# Editing a minibinder against FliW

The target is the flagellar assembly protein FliW from Bacillaceae.

Target sequence: MLIQSKYFGEITIEDKDIIHFSSGIPGFPEEKQFVILPIENSVFFIMQSVNNEHVAFVIVEPFIFFPQYEFDLPEVERVKLTIEKEEDVAVFVILTIGNPIENTTANLQAPVIINQNQKLGKQMILQNHDFSTKEPIYKKIASTSKGGSSC

Starting binder: MSEESREEFFEILKQLIRLYLMEMFGGDEEEIEEYLEKFEENFRRNARSLVRRGSLEPLVKYSFEDGKVRPEPAQ

Folding the sequences together gives this model.
Amino acid sequence: MLIQSKYFGEITIEDKDIIHFSSGIPGFPEEKQFVILPIENSVFFIMQSVNNEHVAFVIVEPFIFFPQYEFDLPEVERVKLTIEKEEDVAVFVILTIGNPIENTTANLQAPVIINQNQKLGKQMILQNHDFSTKEPIYKKIASTSKGGSSC
Amino acid sequence: MSEESREEFFEILKQLIRLYLMEMFGGDEEEIEEYLEKFEENFRRNARSLVRRGSLEPLVKYSFEDGKVRPEPAQ
Repeated sequence: MLIQSKYFGEITIEDKDIIHFSSGIPGFPEEKQFVILPIENSVFFIMQSVNNEHVAFVIVEPFIFFPQYEFDLPEVERVKLTIEKEEDVAVFVILTIGNPIENTTANLQAPVIINQNQKLGKQMILQNHDFSTKEPIYKKIASTSKGGSSC
Repeated sequence: MSEESREEFFEILKQLIRLYLMEMFGGDEEEIEEYLEKFEENFRRNARSLVRRGSLEPLVKYSFEDGKVRPEPAQ
């Protein structure tokens, strides 16, 4: 099927590529169908609404930038997403692009959880964690103190 | 949709990728610029035809233990 993206123009997708967000996502409750598009030669993805060309997000797997990031996934949410195995899960966070670009942040308090086999997704607002909603992904002041830069 | 929006987005992506590559390549600017030129060429030629069938292919493996989601070590 053909969809529109403000970033890529016309895109051909298959129905099986569509990730269903039964309640939408916070701020966009009417957007219930997304496709996740990898950007080649990078760690970045685009989460593009199937039905609204103007709704798209730059996302990353948070563990690339935050190796110590972990959170509780309550059983009720795991059951709702039909998560049965570890291999079912993909985790992303939405970026807010900074100006200058070095000020780009990630919302660590609201990960996007996807069952990649059942094609179900949810942006979860974490309850028992005190993560930043605007965590810098590039820590320029601390860039010279980075250990394990190849993590 | 606007060509200006696509161009602005492309420049944002290029800057994000540049910063990421600086962390990976230790600041070899010539190698990074060659990489970005190839990215730009591919993006402009092929961006609309890139659809993956059946898999996101996450870069990180995850584990569930005691209701926690965390990354597994790469290996």

All structures and binding effects here are computed rather than measured, so any of them may be mistaken.

## The binder's central loop and strands

R52K edits a loop arginine that grazes target P38. Think of it as neutral for predicted binding. K52 makes a backbone hydrogen bond with P38, but keeps a long, positive side chain, which may explain the tie. The starting design remains the parent.

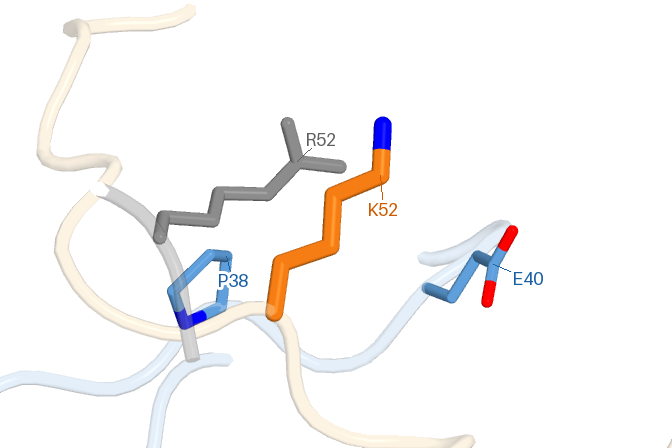
R52K beside target P38 and E40, with the old binder overlaid on the new pose: old side chain gray, new orange, target residues blue. In every panel, a dashed line is a polar contact in that particular model; a bond that most other predictions lack is treated as absent in the text.

Q15I+R53F replaces a glutamine resting on target I101 and an arginine salt-bridged to target E14. Grafting the pair onto the parent leaves its predicted grip about unchanged. The variant cannot be placed reliably on the target, so contacts offer no explanation. Neither edit is kept.

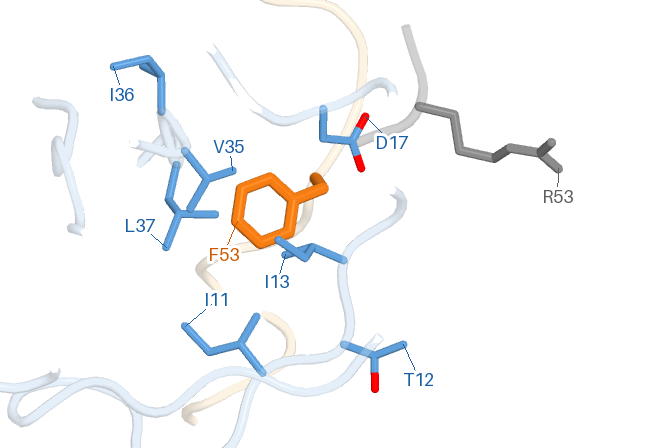
R53F overlaid on the parent's pose, near target I11, I13, D17 and I36.

P71A replaces a second-strand proline lying against target F63. The variant's predicted affinity is higher, and it becomes the parent. A71 still meets F63, while binder V51 gains target I11 and some first-strand contacts drop away. Removing proline's constraint may let the strand settle differently, though the contacts alone do not explain the gain.

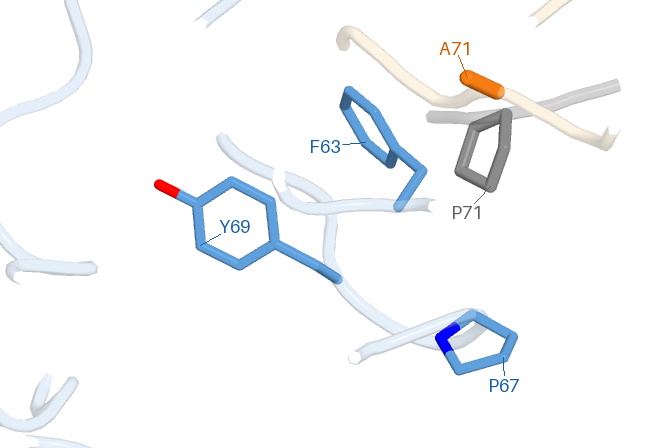
P71A with target F63, P67 and Y69.

R48V+V60Y edits a loop arginine that brushes target E10 and a strand valine against target F63 and I64. The change helps predicted binding and is carried forward. V48 meets target F8. Y60 retains the valine's partners and adds hydrogen bonds with target E61 and the I64 backbone. Either the nonpolar loop contact or the better anchored strand could be responsible.

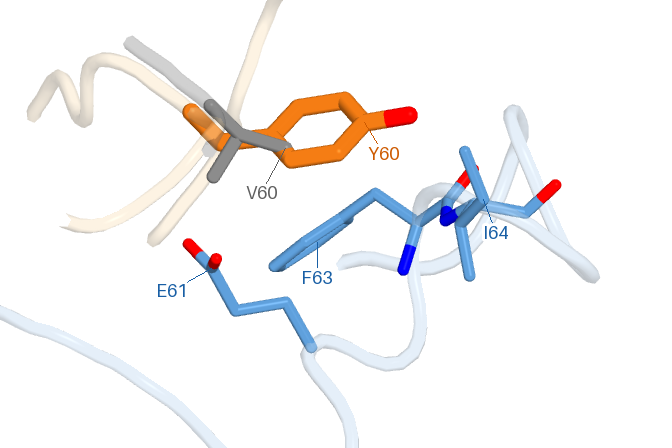
V60Y with target E61, F63 and I64.

In F43Y+V51L, the old phenylalanine has no stable partner, while the valine touches target F8 and L37. Think of the pair as a predicted upgrade, and both edits stay. Y43 also lacks a lasting contact, but L51 additionally reaches target I11 and I39. Fuller coverage of this hydrophobic patch is the likely reason, although V51L is not tested alone.

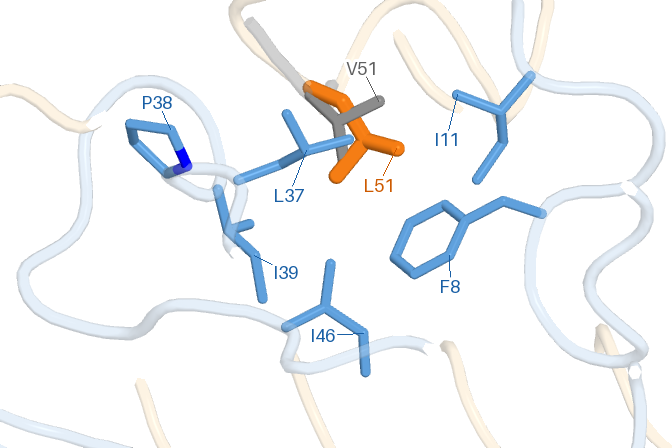
V51L among target F8, I11, L37 and I39.

S5K+L51T replaces a helix serine skimming target K6 and Y7, along with the leucine on that patch. Grafting it onto the parent greatly loosens the modelled grip, so it is dropped. K5 only grazes K6. T51 touches target L37 and P38 but gives up F8, I11 and I39, and binder L50 and R52 lose their backbone hydrogen bonds to the target. Threonine is probably too small and polar to seat the loop, though S5K may contribute.

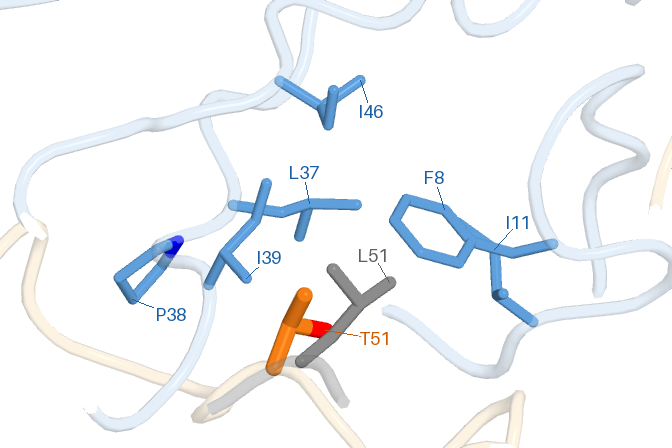
L51T among target F8, I11, L37, P38 and I39.

E23M+A47P+R52K+F64L spans the interface. Beforehand, binder E23 touches target Y138, A47 brushes target F8, R52 meets target P38 and salt-bridges E40, and F64 covers target L73, R78, I83, E86 and V89. Predicted affinity is higher, and the variant becomes the parent. M23 adds target F65 and I137, P47 still only brushes F8, K52 loses the salt bridge, and L64 retains just E86 and V89. Methionine plausibly suits its nonpolar neighbours better than glutamate does, but the edits' effects cannot be separated.

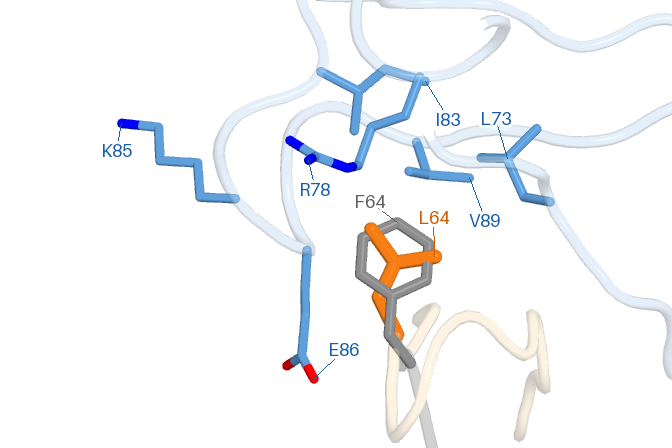
F64L with target L73, R78, I83, E86 and V89.

## The binder's helices and adjoining loop

F9N+R53P replaces a phenylalanine against target Y7, F8 and V58, and an arginine with no regular partner. The change helps computed binding, and both edits are kept. N9 hydrogen-bonds to the backbone of target K6 and still touches Y7, while P53 grazes target E40. Binder L13 and L16 pick up Y7 and V58, respectively, perhaps compensating for the missing ring. Proline may also stiffen the loop.

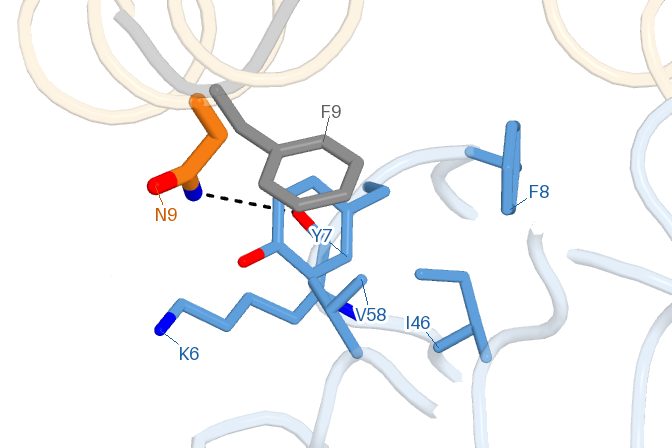
F9N with target K6, Y7, F8 and V58.

In L13F+F39R, the leucine starts on target Y7 and F8, and the phenylalanine on target I39. Think of this as a predicted downgrade, leaving the parent in place. F13 adds target I39 and I46, while R39 trades its I39 contact for a hydrogen bond to the target's E40 backbone. Binder L16 loses target V58. The larger ring may disturb the helix's fit, or arginine may cover I39 poorly.

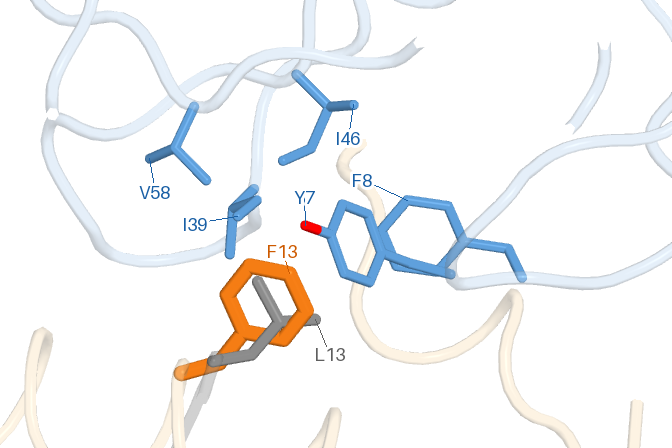
L13F among target Y7, F8, I39 and I46.

G54S edits a loop glycine with no consistent target contact. Adding it to the parent loosens the predicted grip, so glycine stays. S54 only skims target P38, while binder L16 and P58 lose target I101 and A90, respectively. Glycine allows backbone angles that other residues resist, and the loop may need that freedom.

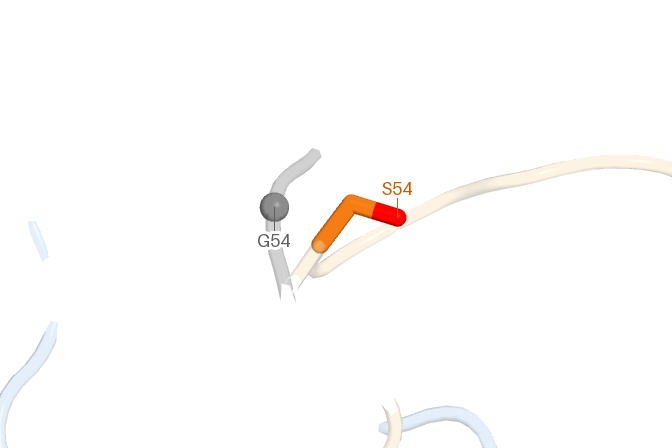
G54S, with no target residue near enough to draw.

Y20I+R70Q replaces a helix tyrosine on target V43 and F44, and a strand arginine salt-bridged to target E70. Expected affinity is lower than the parent's, and the variant is set aside. I20 keeps both partners and adds target F65, while Q70 holds E70 through a hydrogen bond. Losing the charge pair is a plausible cost, as is losing the aromatic ring.

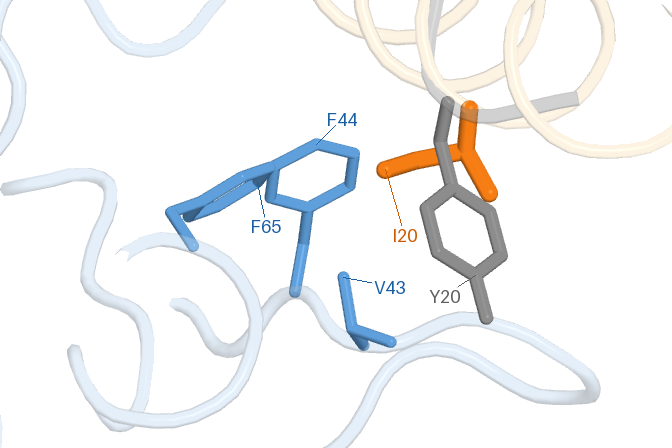
Y20I with target V43, F44 and F65.

Y35F removes a hydroxyl from a second-helix tyrosine that rests on target N41 and hydrogen-bonds to its backbone. The change is neutral for predicted binding and is not retained. F35 still lies against N41 without the bond, which suggests that the hydroxyl adds little, or that new contacts from binder Y20 and M23 offset its loss.

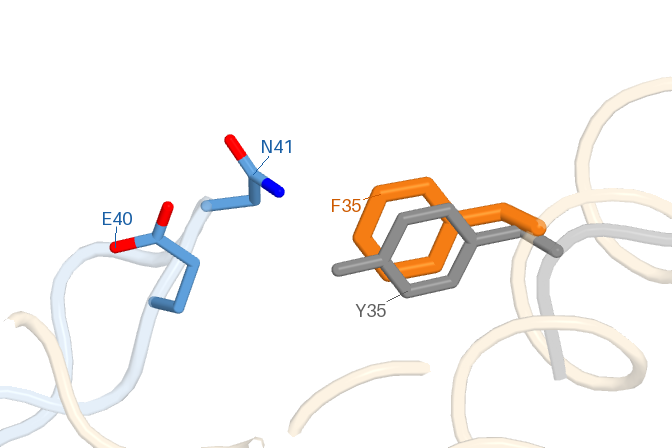
Y35F beside target E40 and N41.

## The binder loop beside target P38

K52L edits the lysine that lies against target P38 and shares a backbone hydrogen bond with it. Think of it as a downgrade to modelled binding, so lysine stays. L52 preserves both interactions and even touches target E40. Since arginine and lysine fare alike here, a positive charge near that glutamate probably matters even without a persistent salt bridge.

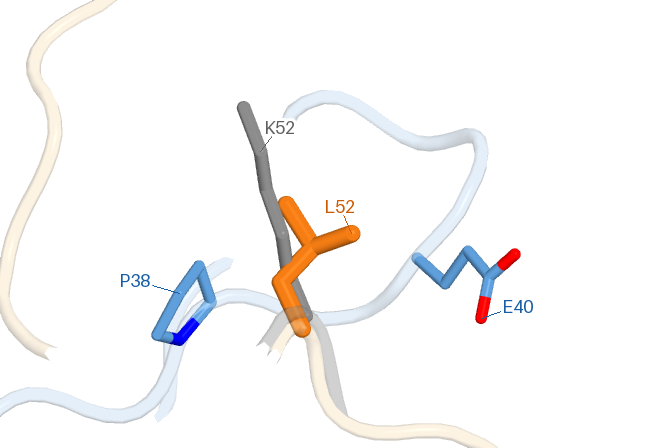
K52L beside target P38 and E40.

L51M+S55L replaces a leucine now touching target F8 and L37, and a serine at the fringe of target K16 and D17. Grafting it on weakens the predicted grip, and the parent stands. M51 keeps the same partners and L55 makes only glancing contacts, yet the binder's first helix loses contacts with target I97, I101 and E102. The local contacts do not explain the result.

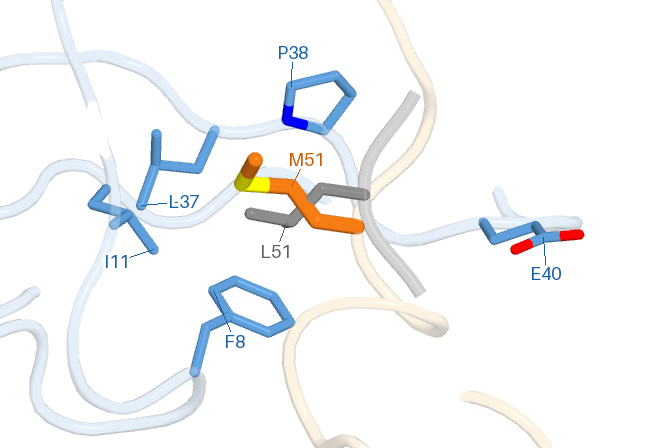
L51M with target F8, I11, L37 and P38.

M1E+L13A+V48I+K52R starts with binder M1 on target K6 and E53, L13 on target Y7 and F8, V48 grazing target F8, E10 and I11, and K52 on target P38. The variant's predicted affinity is far lower, and it is discarded. E1 brings a negative charge close to E53, and A13 has no lasting contact. I48 remains peripheral, and R52 keeps its bond to P38. Charge repulsion and lost hydrophobic contact are the likeliest causes, though neither is isolated.

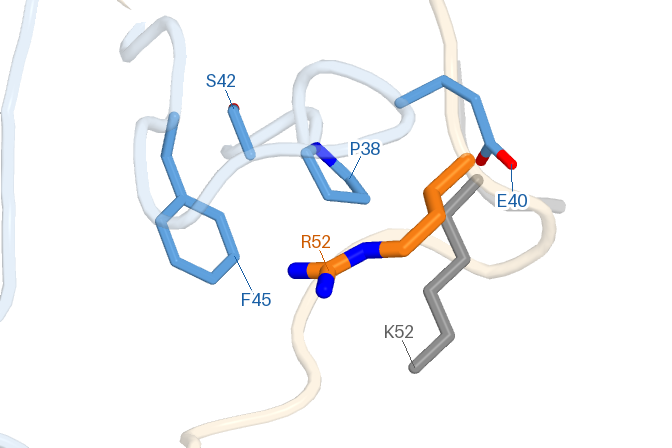
K52R with target P38, E40, S42 and F45.

## The binder's first strand and its approach

L50I+P58N edits a leucine that touches target F8 and pairs with the target's E40 backbone, and a proline against target A90 and Q116. The change hurts predicted binding and is not kept. I50 preserves its contacts. N58 hydrogen-bonds to Q116 but leaves A90, and binder Y60 loses its backbone bond to target E61. Proline may help align the strand, although a cost from isoleucine's branching remains possible.

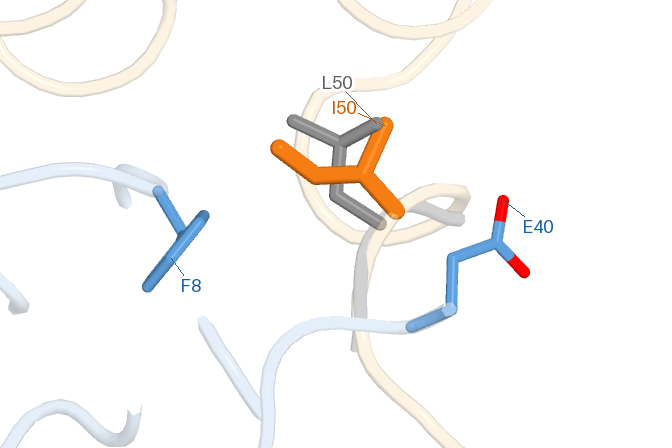
L50I beside target F8 and E40.

M1W+Y62W replaces the methionine on target K6 and E53, and a tyrosine that sits among target F63, V89, A90 and V91, hydrogen-bonding to target E61 and the V91 backbone. Think of the pair as a large predicted downgrade, and neither edit is kept. W1 bonds to the K6 backbone and meets target F8 and G9. W62 loses A90 and the tyrosine's hydrogen bonds. This site likely needs a ring with a well-placed hydroxyl, which tryptophan lacks, though M1W may share the blame.

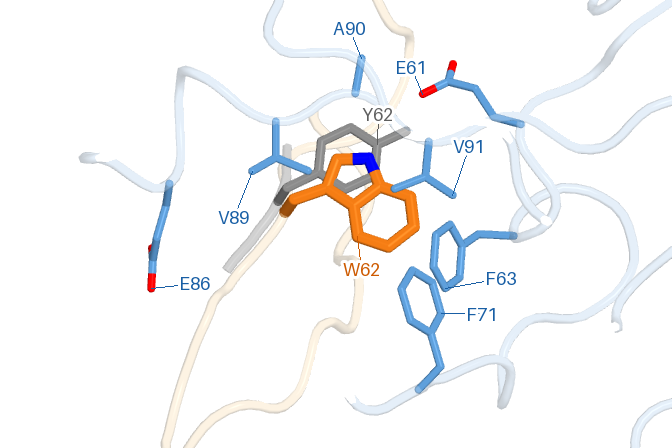
Y62W among target E61, F63, V89, A90 and V91.

## The whole interface

The best design carries F9N+E23M+F43Y+A47P+R48V+V51L+R52K+R53P+V60Y+F64L+P71A. It is predicted to bind far better than the start, and its interface is modelled with confidence.

Final binder: MSEESREENFEILKQLIRLYLMMMFGGDEEEIEEYLEKFEENYRRNPVSLLKPGSLEPLYKYSLEDGKVRAEPAQ

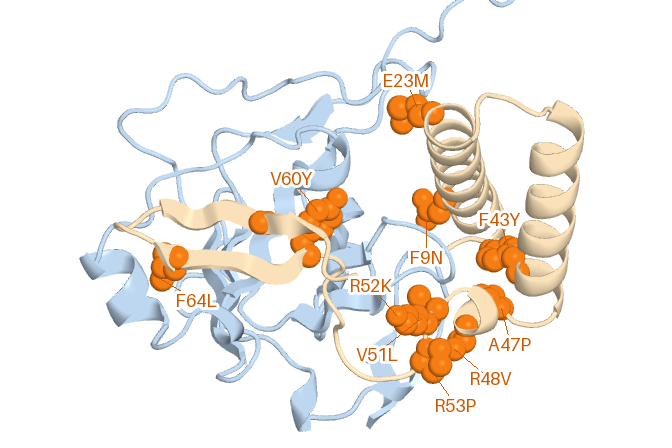
The final complex, with the target pale blue, the binder pale orange and side chains that differ from the start as orange spheres.

The predictions favor hydrophobic side chains of fitting size, held in place by backbone hydrogen bonds. On the binder's helices, that means L13 against target Y7 and F8, L16 and Y20 against target F44, L19 and M23 against target Y138, and F39 against target I39. In the binder's loop, they favor L51 on target F8 and L37, a positive residue at 52, glycine at 54 and proline at 58. On its strands, they favor tyrosines at 60 and 62, combining ring contacts with hydrogen bonds, and R70 opposite target E70.

The predictions disfavor serine at binder position 54, leucine at 52 and proline at 71, each shown by a single-edit comparison. Combined edits argue, less directly, against a small polar residue at 51, shrinking or enlarging L13, an acidic residue at 1 near target E53, and tryptophan at 62. Extra contacts alone do not ensure better predicted binding, so each edit should also preserve the fit of its neighbours.